# Shaping a minibinder against a metal-dependent hydrolase

We begin with a helical minibinder of 65 residues that rests its fourth helix against our target, a metal-dependent hydrolase from the Terrabacteria group. Nothing here is measured at the bench: every structure and every effect on binding is a model's prediction.

Target: MLTSEERRELMDQIRRLPEQLEALLAEAPAEALYAHPLPGEWSVAQNIHHLADAHMNSFIRLKLILTEDEPTLKPFDQERWAQTADAQAAPVADSLRLLQGLHARWVALLERLDETQWQRRGLHPEVGYLTPEDLLRSYAAHGQAHLDQIARLLAASGQAGQDGGALEE

Starting binder: MSERTRRTFERLRREFPFEPGSFSRLGGMTRGEQVRFARDVLAAVKAGEIDDLTPDQRAFLLWYV

Modelled complex:
Amino acid sequence: MLTSEERRELMDQIRRLPEQLEALLAEAPAEALYAHPLPGEWSVAQNIHHLADAHMNSFIRLKLILTEDEPTLKPFDQERWAQTADAQAAPVADSLRLLQGLHARWVALLERLDETQWQRRGLHPEVGYLTPEDLLRSYAAHGQAHLDQIARLLAASGQAGQDGGALEE
Amino acid sequence: MSERTRRTFERLRREFPFEPGSFSRLGGMTRGEQVRFARDVLAAVKAGEIDDLTPDQRAFLLWYV
């Protein structure tokens, strides 16, 4: 069980993610957002669209847990969601705007849960019972992991540009 | 749980830092392999075959389902 203080720390992580993403991207050239500088890995844009998808799905799971009696929670197929046309090509700004509104409402809800609500659960067919605390712990860490991946991608794109023969040689 | 998944799980328990940034430590796997691994481990926990998964390990694996 998380303490109230631990819950607040995780909520603060969720609250700050959209602005942390914006700060990270503020210096990035547009072409770096869609490049694949690390073989076999998603681009920056794919990571951002995935964050929007995964966190939207997690918020819906939280809503279901709070409003239904032990609801069945549909498994999330992140690989197939990442292959839809918008996940490949939509402007990064669309998912950033989505995350801003989503994360504000997500934290507003979490901050107002009473202990009875924290103890509610839903059933994931592959995992078993999930609680709001499971979702909070999981998706606060998820945001940080993708921030780190995006930073790695941008660093790799910057080095590729510096080593590219098209620049001067 | 398959033998391959069991060996990978035991290796990751020894080497896996359960903290922010650990996501890249599965970088030797494709995304499909990561999903398969997470599902197999979580299914084993549900079946009672694994009873010592930490909350942070669980939180990490839940990203894939």
């Amino acid at each position: 069980m998380l303490t109230s203080e631990e819950r607040r720390e995780l909520m603060d992580q969720i609250r700050r993610l959209p602005e942390q993403l914006e700060a990270l991207l503020a210096e990035a050239p547009a072409e770096a957002l869609y490049a694949h500088p690390l073989p076999g890995e998603w681009s920056v844009a794919q990571n951002i669209h995935h964050l929007a998808d995964a966190h939207m799905n997690s918020f819906i799971r939280l809503k279901l847990i709070l409003t239904e009696d032990e609801p069945t929670l549909k498994p999330f197929d992140q690989e197939r969601w990442a292959q839809t046309a918008d996940a490949q090509a939509a402007p990064v700004a669309d998912s950033l705007r989505l995350l801003q509104g989503l994360h504000a409402r997500w934290v507003a809800l979490l901050e107002r849960l009473d202990e009875t609500q924290w103890q509610r659960r839903g059933l994931h067919p592959e995992v078993g019972y999930l609680t709001p605390e499971d979702l909070l712990r999981s998706y606060a860490a998820h945001g940080q992991a993708h921030l780190d991946q995006i930073a790695r991608l941008l660093a790799a794109s910057g080095q590729a540009g510096q080593d590219g023969g098209a620049l001067e040689e | 749980m398959s033998e391959r998944t069991r060996r990978t799980f035991e290796r990751l328990r020894r080497e896996f830092p359960f903290e922010p940034g650990s996501f890249s430590r599965l970088g030797g796997m494709t995304r499909g392999e990561q999903v398969r691994f997470a599902r197999d481990v979580l299914a084993a926990v549900k079946a009672g075959e694994i009873d010592d998964l930490t909350p942070d390990q669980r939180a990490f694996l839940l990203w894939y389902v």

On that fourth helix, Asp56 and Arg58 form salt bridges with the target's Arg137 and Asp134, while Ala59, Leu62 and Trp63 pack alongside. The binder's last residue, Val65, hydrogen-bonds through its backbone, and its third helix reaches target Trp42 and Glu126. We compare each design with the best so far, which we call the parent.

## 1. R39N/D56E/V65T

The binder's Arg39 and Asp56 pair with target Glu126 and Arg137, and Val65 lies against target His124. The design scores below the parent. Thr65 adds a hydrogen bond to Glu126, but both salt bridges vanish, probably a poor trade.

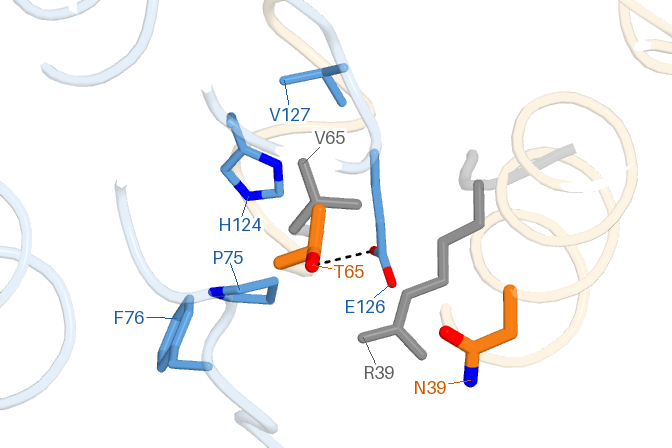
V65T and R39N near target His124 and Glu126, with old side chains gray, new ones orange and target residues blue. Only one of the repeated predictions is pictured each time, with dashes for its possible hydrogen bonds; the text follows the consensus of the predictions, so the two can differ.

## 2. R31M/P55H

Arg31 leans on target Trp42 and Glu79, and Pro55 on target Arg137. This pair scores about level with the parent, which stays. Both replacements keep the same partners, suggesting that packing matters more than charge at position 31 in this pose.

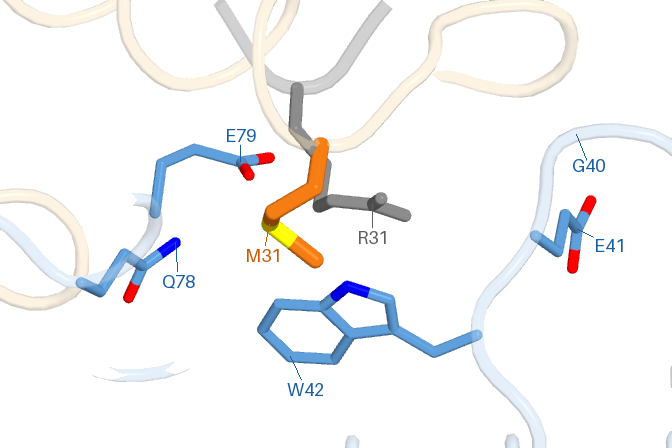
R31M beside target Trp42 and Glu79.

## 3. R31V/D56L/V65I

Now we change Arg31, Asp56 and Val65, which meet target Trp42, Arg137 and His124 respectively. The result falls far below the parent. The binder cannot be placed reliably, so we have no contacts to read, though leucine cannot supply aspartate's salt bridge.

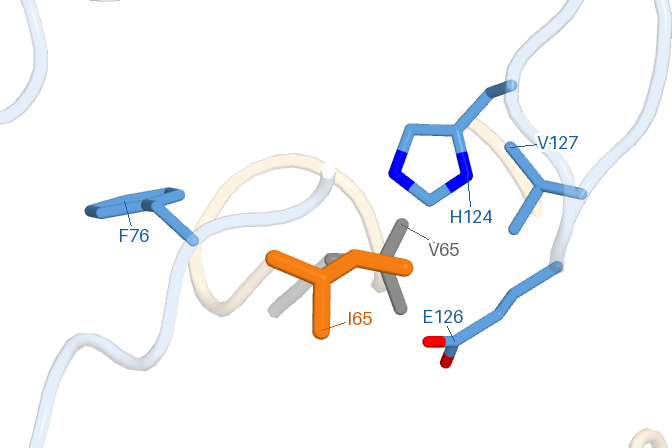
V65I with target Phe76 and His124.

## 4. G32N/L62Y/W63R

Gly32 grazes target Glu79, Leu62 covers target Val127 and Leu130, and Trp63 lies along the target helix from Ser138 to Ala145. These mutations are predicted to destabilize the complex severely. No trustworthy pose emerges; putting a charge in the tryptophan's place is one plausible cause.

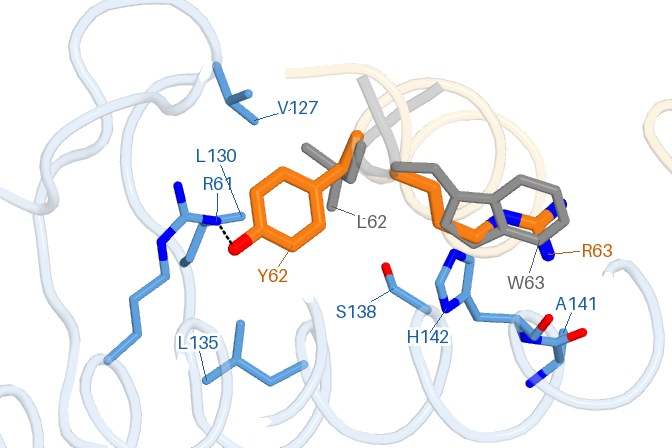
W63R and L62Y among target Leu130, Ser138 and His142.

## 5. R31M/K46E/V65L

Lys46 hydrogen-bonds to the backbone of target Pro125, while Arg31 and Val65 touch target Trp42 and His124. We land below the parent. Met31 still packs and Leu65 keeps the backbone bonds, but Glu46 loses contact, perhaps repelled by target Glu126.

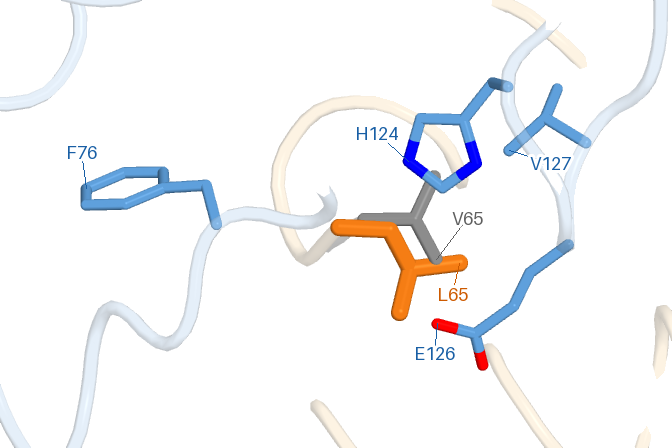
V65L near target Glu126 and Val127.

## 6. R31M/L42K/P55K

Arg31, Leu42 and Pro55 rest on target Trp42, Val127 and Arg137 respectively. The design scores far below the parent, and its placement is uncertain. Since R31M was tolerated in design 2, suspicion falls on the lysines, which would face a hydrophobic side chain and a positive one.

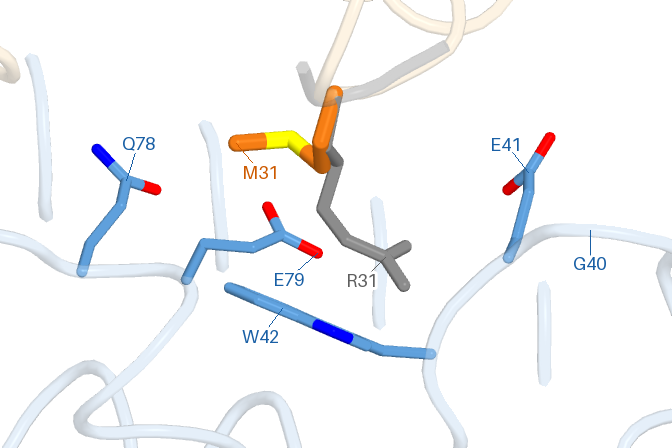
R31M, overlaid on the parent's pose, near target Trp42 and Glu79.

## 7. P55W/A59Q/V65I

Pro55 and Ala59 sit against target Arg137, Ala59 also meets target Ser138, and Val65 bonds to target Arg61, Phe76 and His124. The prediction is a large destabilization. The binder shifts, Asp56 loses its salt bridge, and Ile65 hydrogen-bonds only to His124. The larger side chains may not fit this close approach.

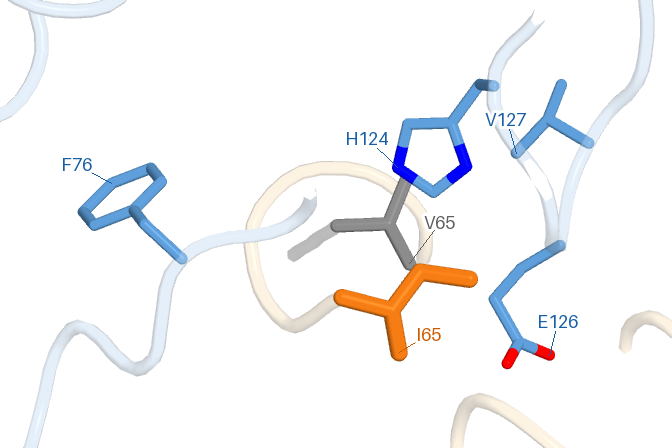
V65I beside target His124 and Glu126.

## 8. L62M/Y64I

Leu62 contacts target Val127 and Leu130, while Tyr64 only brushes target Phe76 and Gln78. Together the mutations score far below the parent. Met62 reaches further and Ile64's backbone bonds to Gln78, but Val65 loses its bonds to target Arg61 and Phe76. That loosened terminus may be the cost.

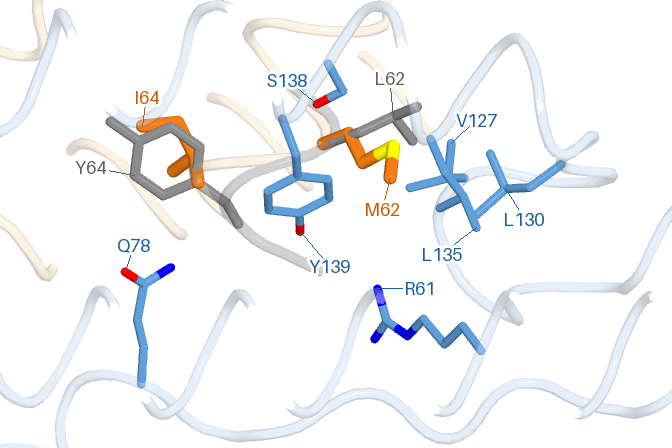
L62M and Y64I with target Gln78, Leu130 and Tyr139.

## 9. D56Y/R58W/A59T

Asp56 and Arg58 pair with target Arg137 and Asp134, and Ala59 tucks against target Ser138. This combination is predicted to destabilize the complex greatly. The pose moves and both salt bridges go, which probably explains the drop, as Thr59 retains alanine's contacts.

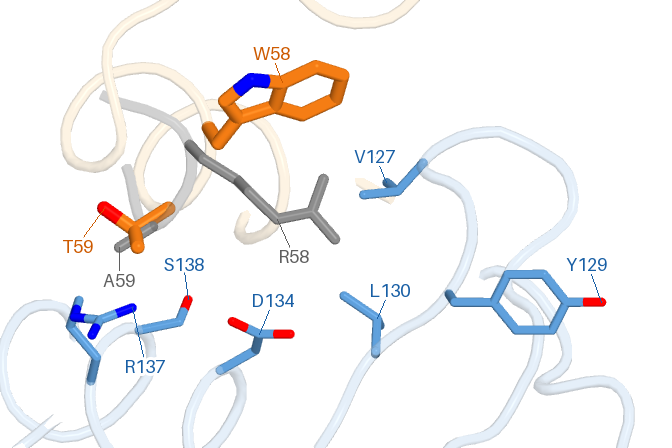
A59T and R58W near target Val127, Asp134 and Ser138.

## 10. P55S/Y64Q

Pro55 touches target Arg137, and Tyr64 skims target Gln78. The design comes in below the parent. Gln64 gains a hydrogen bond to Gln78, but Asp56 and Ala59 both let go of Arg137. Proline may help position the start of this helix.

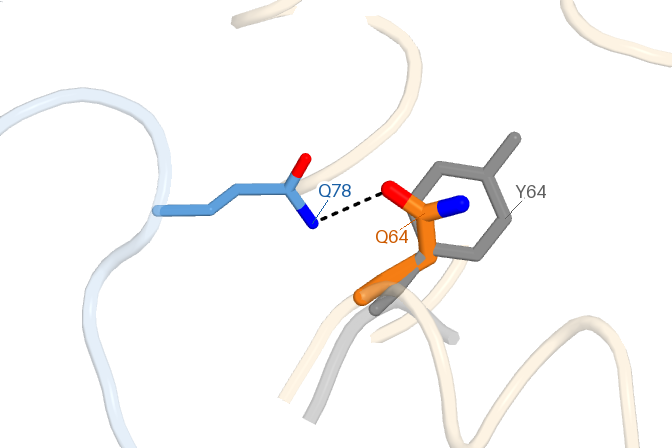
Y64Q beside target Gln78.

## 11. G27R/Q57E/Y64F

Gly27 and Gln57 have no steady partners, and Tyr64 lightly touches target Phe76 and Gln78. This design scores above the parent and replaces it. Arg27 now packs against target Arg152 despite their like charges, Glu57 stays free, and Phe64 remains peripheral. Added packing or a firmer second helix could explain the gain, but no mutation is isolated.

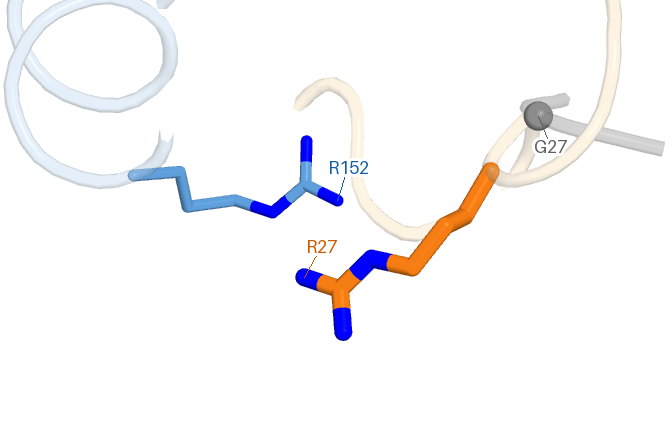
G27R beside target Arg152.

## 12. S22N/L26V/V35E

In our new parent, Ser22 grazes target Ala145, Leu26 has no lasting contact, and Val35 rests on target Gln78. The score is essentially unchanged, so we keep the parent. Glu35 approaches the like-charged target Glu79, while small packing gains and losses elsewhere may cancel.

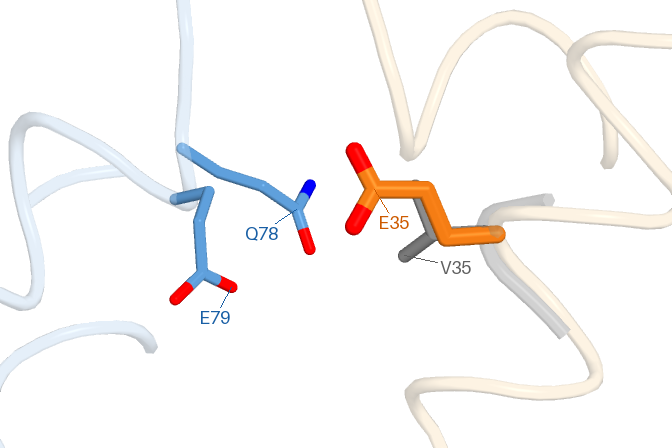
V35E near target Gln78 and Glu79, with the parent overlaid on the new pose.

## 13. P17A/R25M/V35E

Val35, against target Gln78, changes again, now with Pro17 and Arg25, which lack steady contacts. The set is predicted to stabilize the complex, and we carry it forward. Glu35 again sits near target Glu79, but Arg27 gains a salt bridge to target Asp148. Comparison with design 12 hints that Ala17 or Met25 helps indirectly.

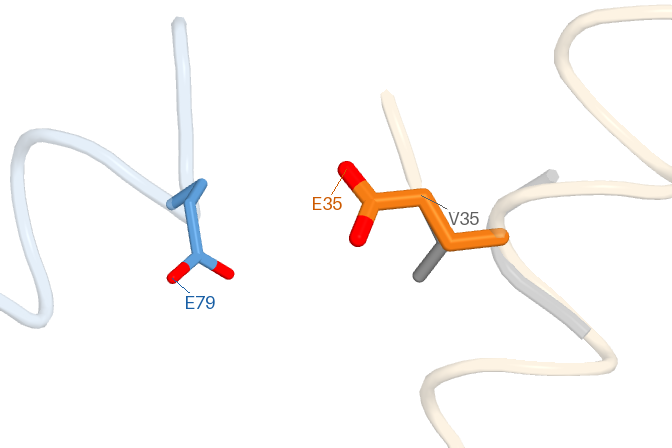
V35E near target Glu79, with the parent overlaid on the new pose.

## 14. M29K/T30W/E35K

Met29's backbone bonds to target Gln149 and Arg152, Thr30 bonds to target Glu41, and Glu35 neighbors target Glu79. Here we score below the parent. Lys35 pairs with target Asp77, but positions 29 and 30 disengage and Arg27 loses its salt bridge, apparently outweighing that gain.

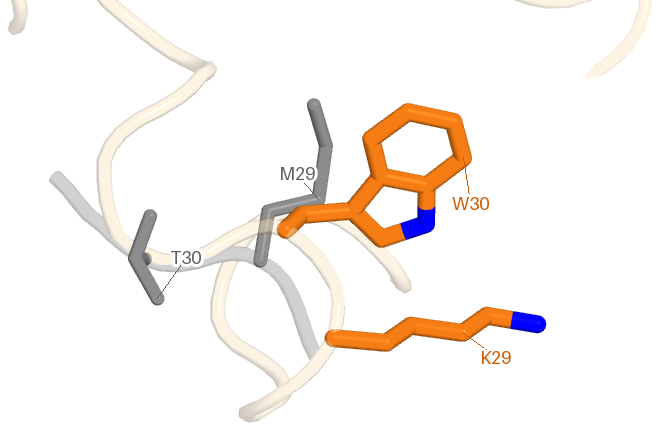
T30W and M29K, with the parent overlaid on the new pose and no target residue near enough to draw.

## 15. T30E/Q34N/L62W

Thr30 holds target Glu41, Gln34 brushes target Gln149, and Leu62 nestles among target His124, Leu130, Ser138 and Tyr139. A large destabilization is predicted. The binder shifts, Trp62 loses His124 and Tyr139, and neither Glu30 nor Asn34 holds a contact. Crowding at 62 and repulsion from Glu41 are both plausible.

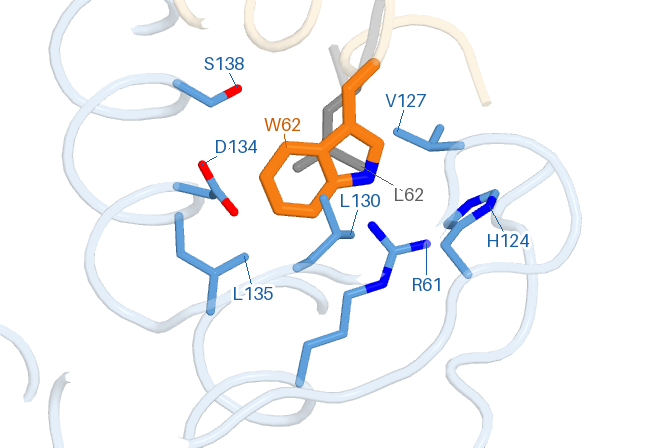
L62W among target Leu130, Asp134 and Leu135.

## 16. L26F/R27T/R31P

Leu26 has no steady partner, whereas Arg27 and Arg31 now form salt bridges with target Asp148 and Glu79. The design ends up far below the parent. None of the new residues engages the target, and Met29 and Thr30 lose their hydrogen bonds. Beyond the lost charges, proline may distort the neighboring loop.

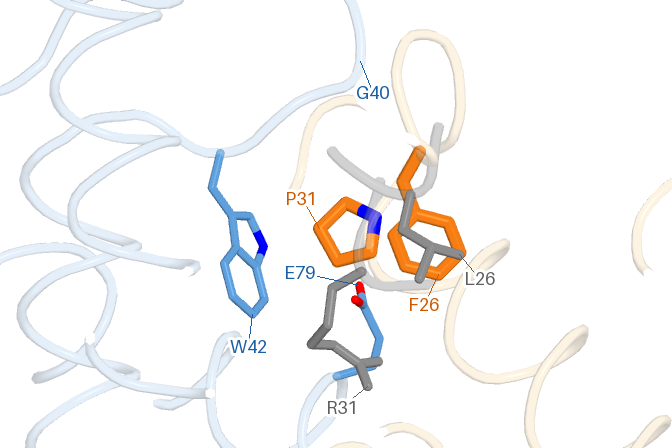
R31P and L26F with target Trp42 and Glu79, the parent overlaid on the new pose.

## 17. G28A/F37L

Gly28 just reaches target Arg152, and Phe37 makes no consistent contact. This pair scores above the parent and takes its place. Neither new residue adds a contact, though Arg27 gains packing against target Ala145 and Asp148. The contacts explain little; alanine may steady the second helix.

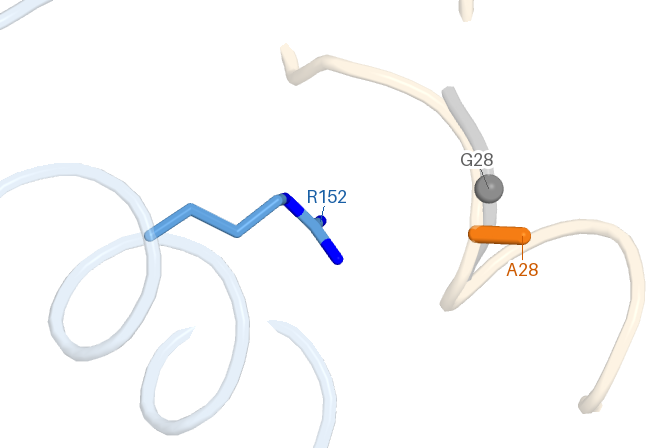
G28A beside target Arg152.

## 18. F23R/E35K/L62Y

Phe23 touches target Ala141, Glu35 lies against target Glu79, and Leu62 sits by target Leu130 and Tyr139. The mutations are predicted to destabilize the complex. Lys35 pairs with Glu79 and Tyr62 bonds to target Arg61, yet Arg23 scarcely reaches Ala141 and the backbone bond to Tyr139 disappears. Those losses may outweigh the new polar contacts.

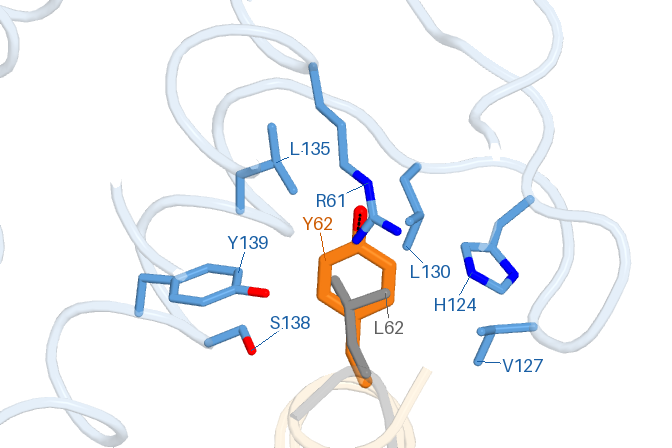
L62Y among target Arg61, Leu130 and Tyr139.

## What this target wants

Our best is design 17, which scores far above the start and has a confidently predicted interface. It carries P17A/R25M/G27R/G28A/V35E/F37L/Q57E/Y64F.

Final binder: MSERTRRTFERLRREFAFEPGSFSMLRAMTRGEQERLARDVLAAVKAGEIDDLTPDERAFLLWFV

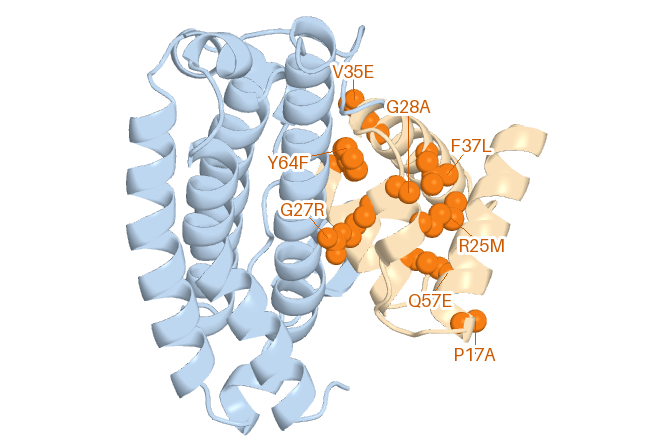
The final complex, with the target pale blue, the binder pale orange and side chains that differ from the start as orange spheres.

Because the mutations come in groups, our advice on single positions is inference. The predictions favor preserving the binder's fourth helix: Asp56 and Arg58 for charge pairing, a small Ala59, leucine at 62 and tryptophan at 63 for packing, and an aromatic ring at 64. They also favor valine at 65, its backbone bonded to target Arg61, Phe76 and His124.

A second patch uses the binder's Arg27 and Arg31 against target Asp148 and Glu79, with Thr30 bonded to target Glu41. The predicted gains come from mutating positions with little or no initial contact, including replacing helical glycine and proline.

The predictions argue against extra bulk at binder positions 59 and 62, lysine at 42 or 55, an acid at 46, and disrupting the loop at 29 and 30. Above all, they discourage buying a new polar contact at the price of established ones.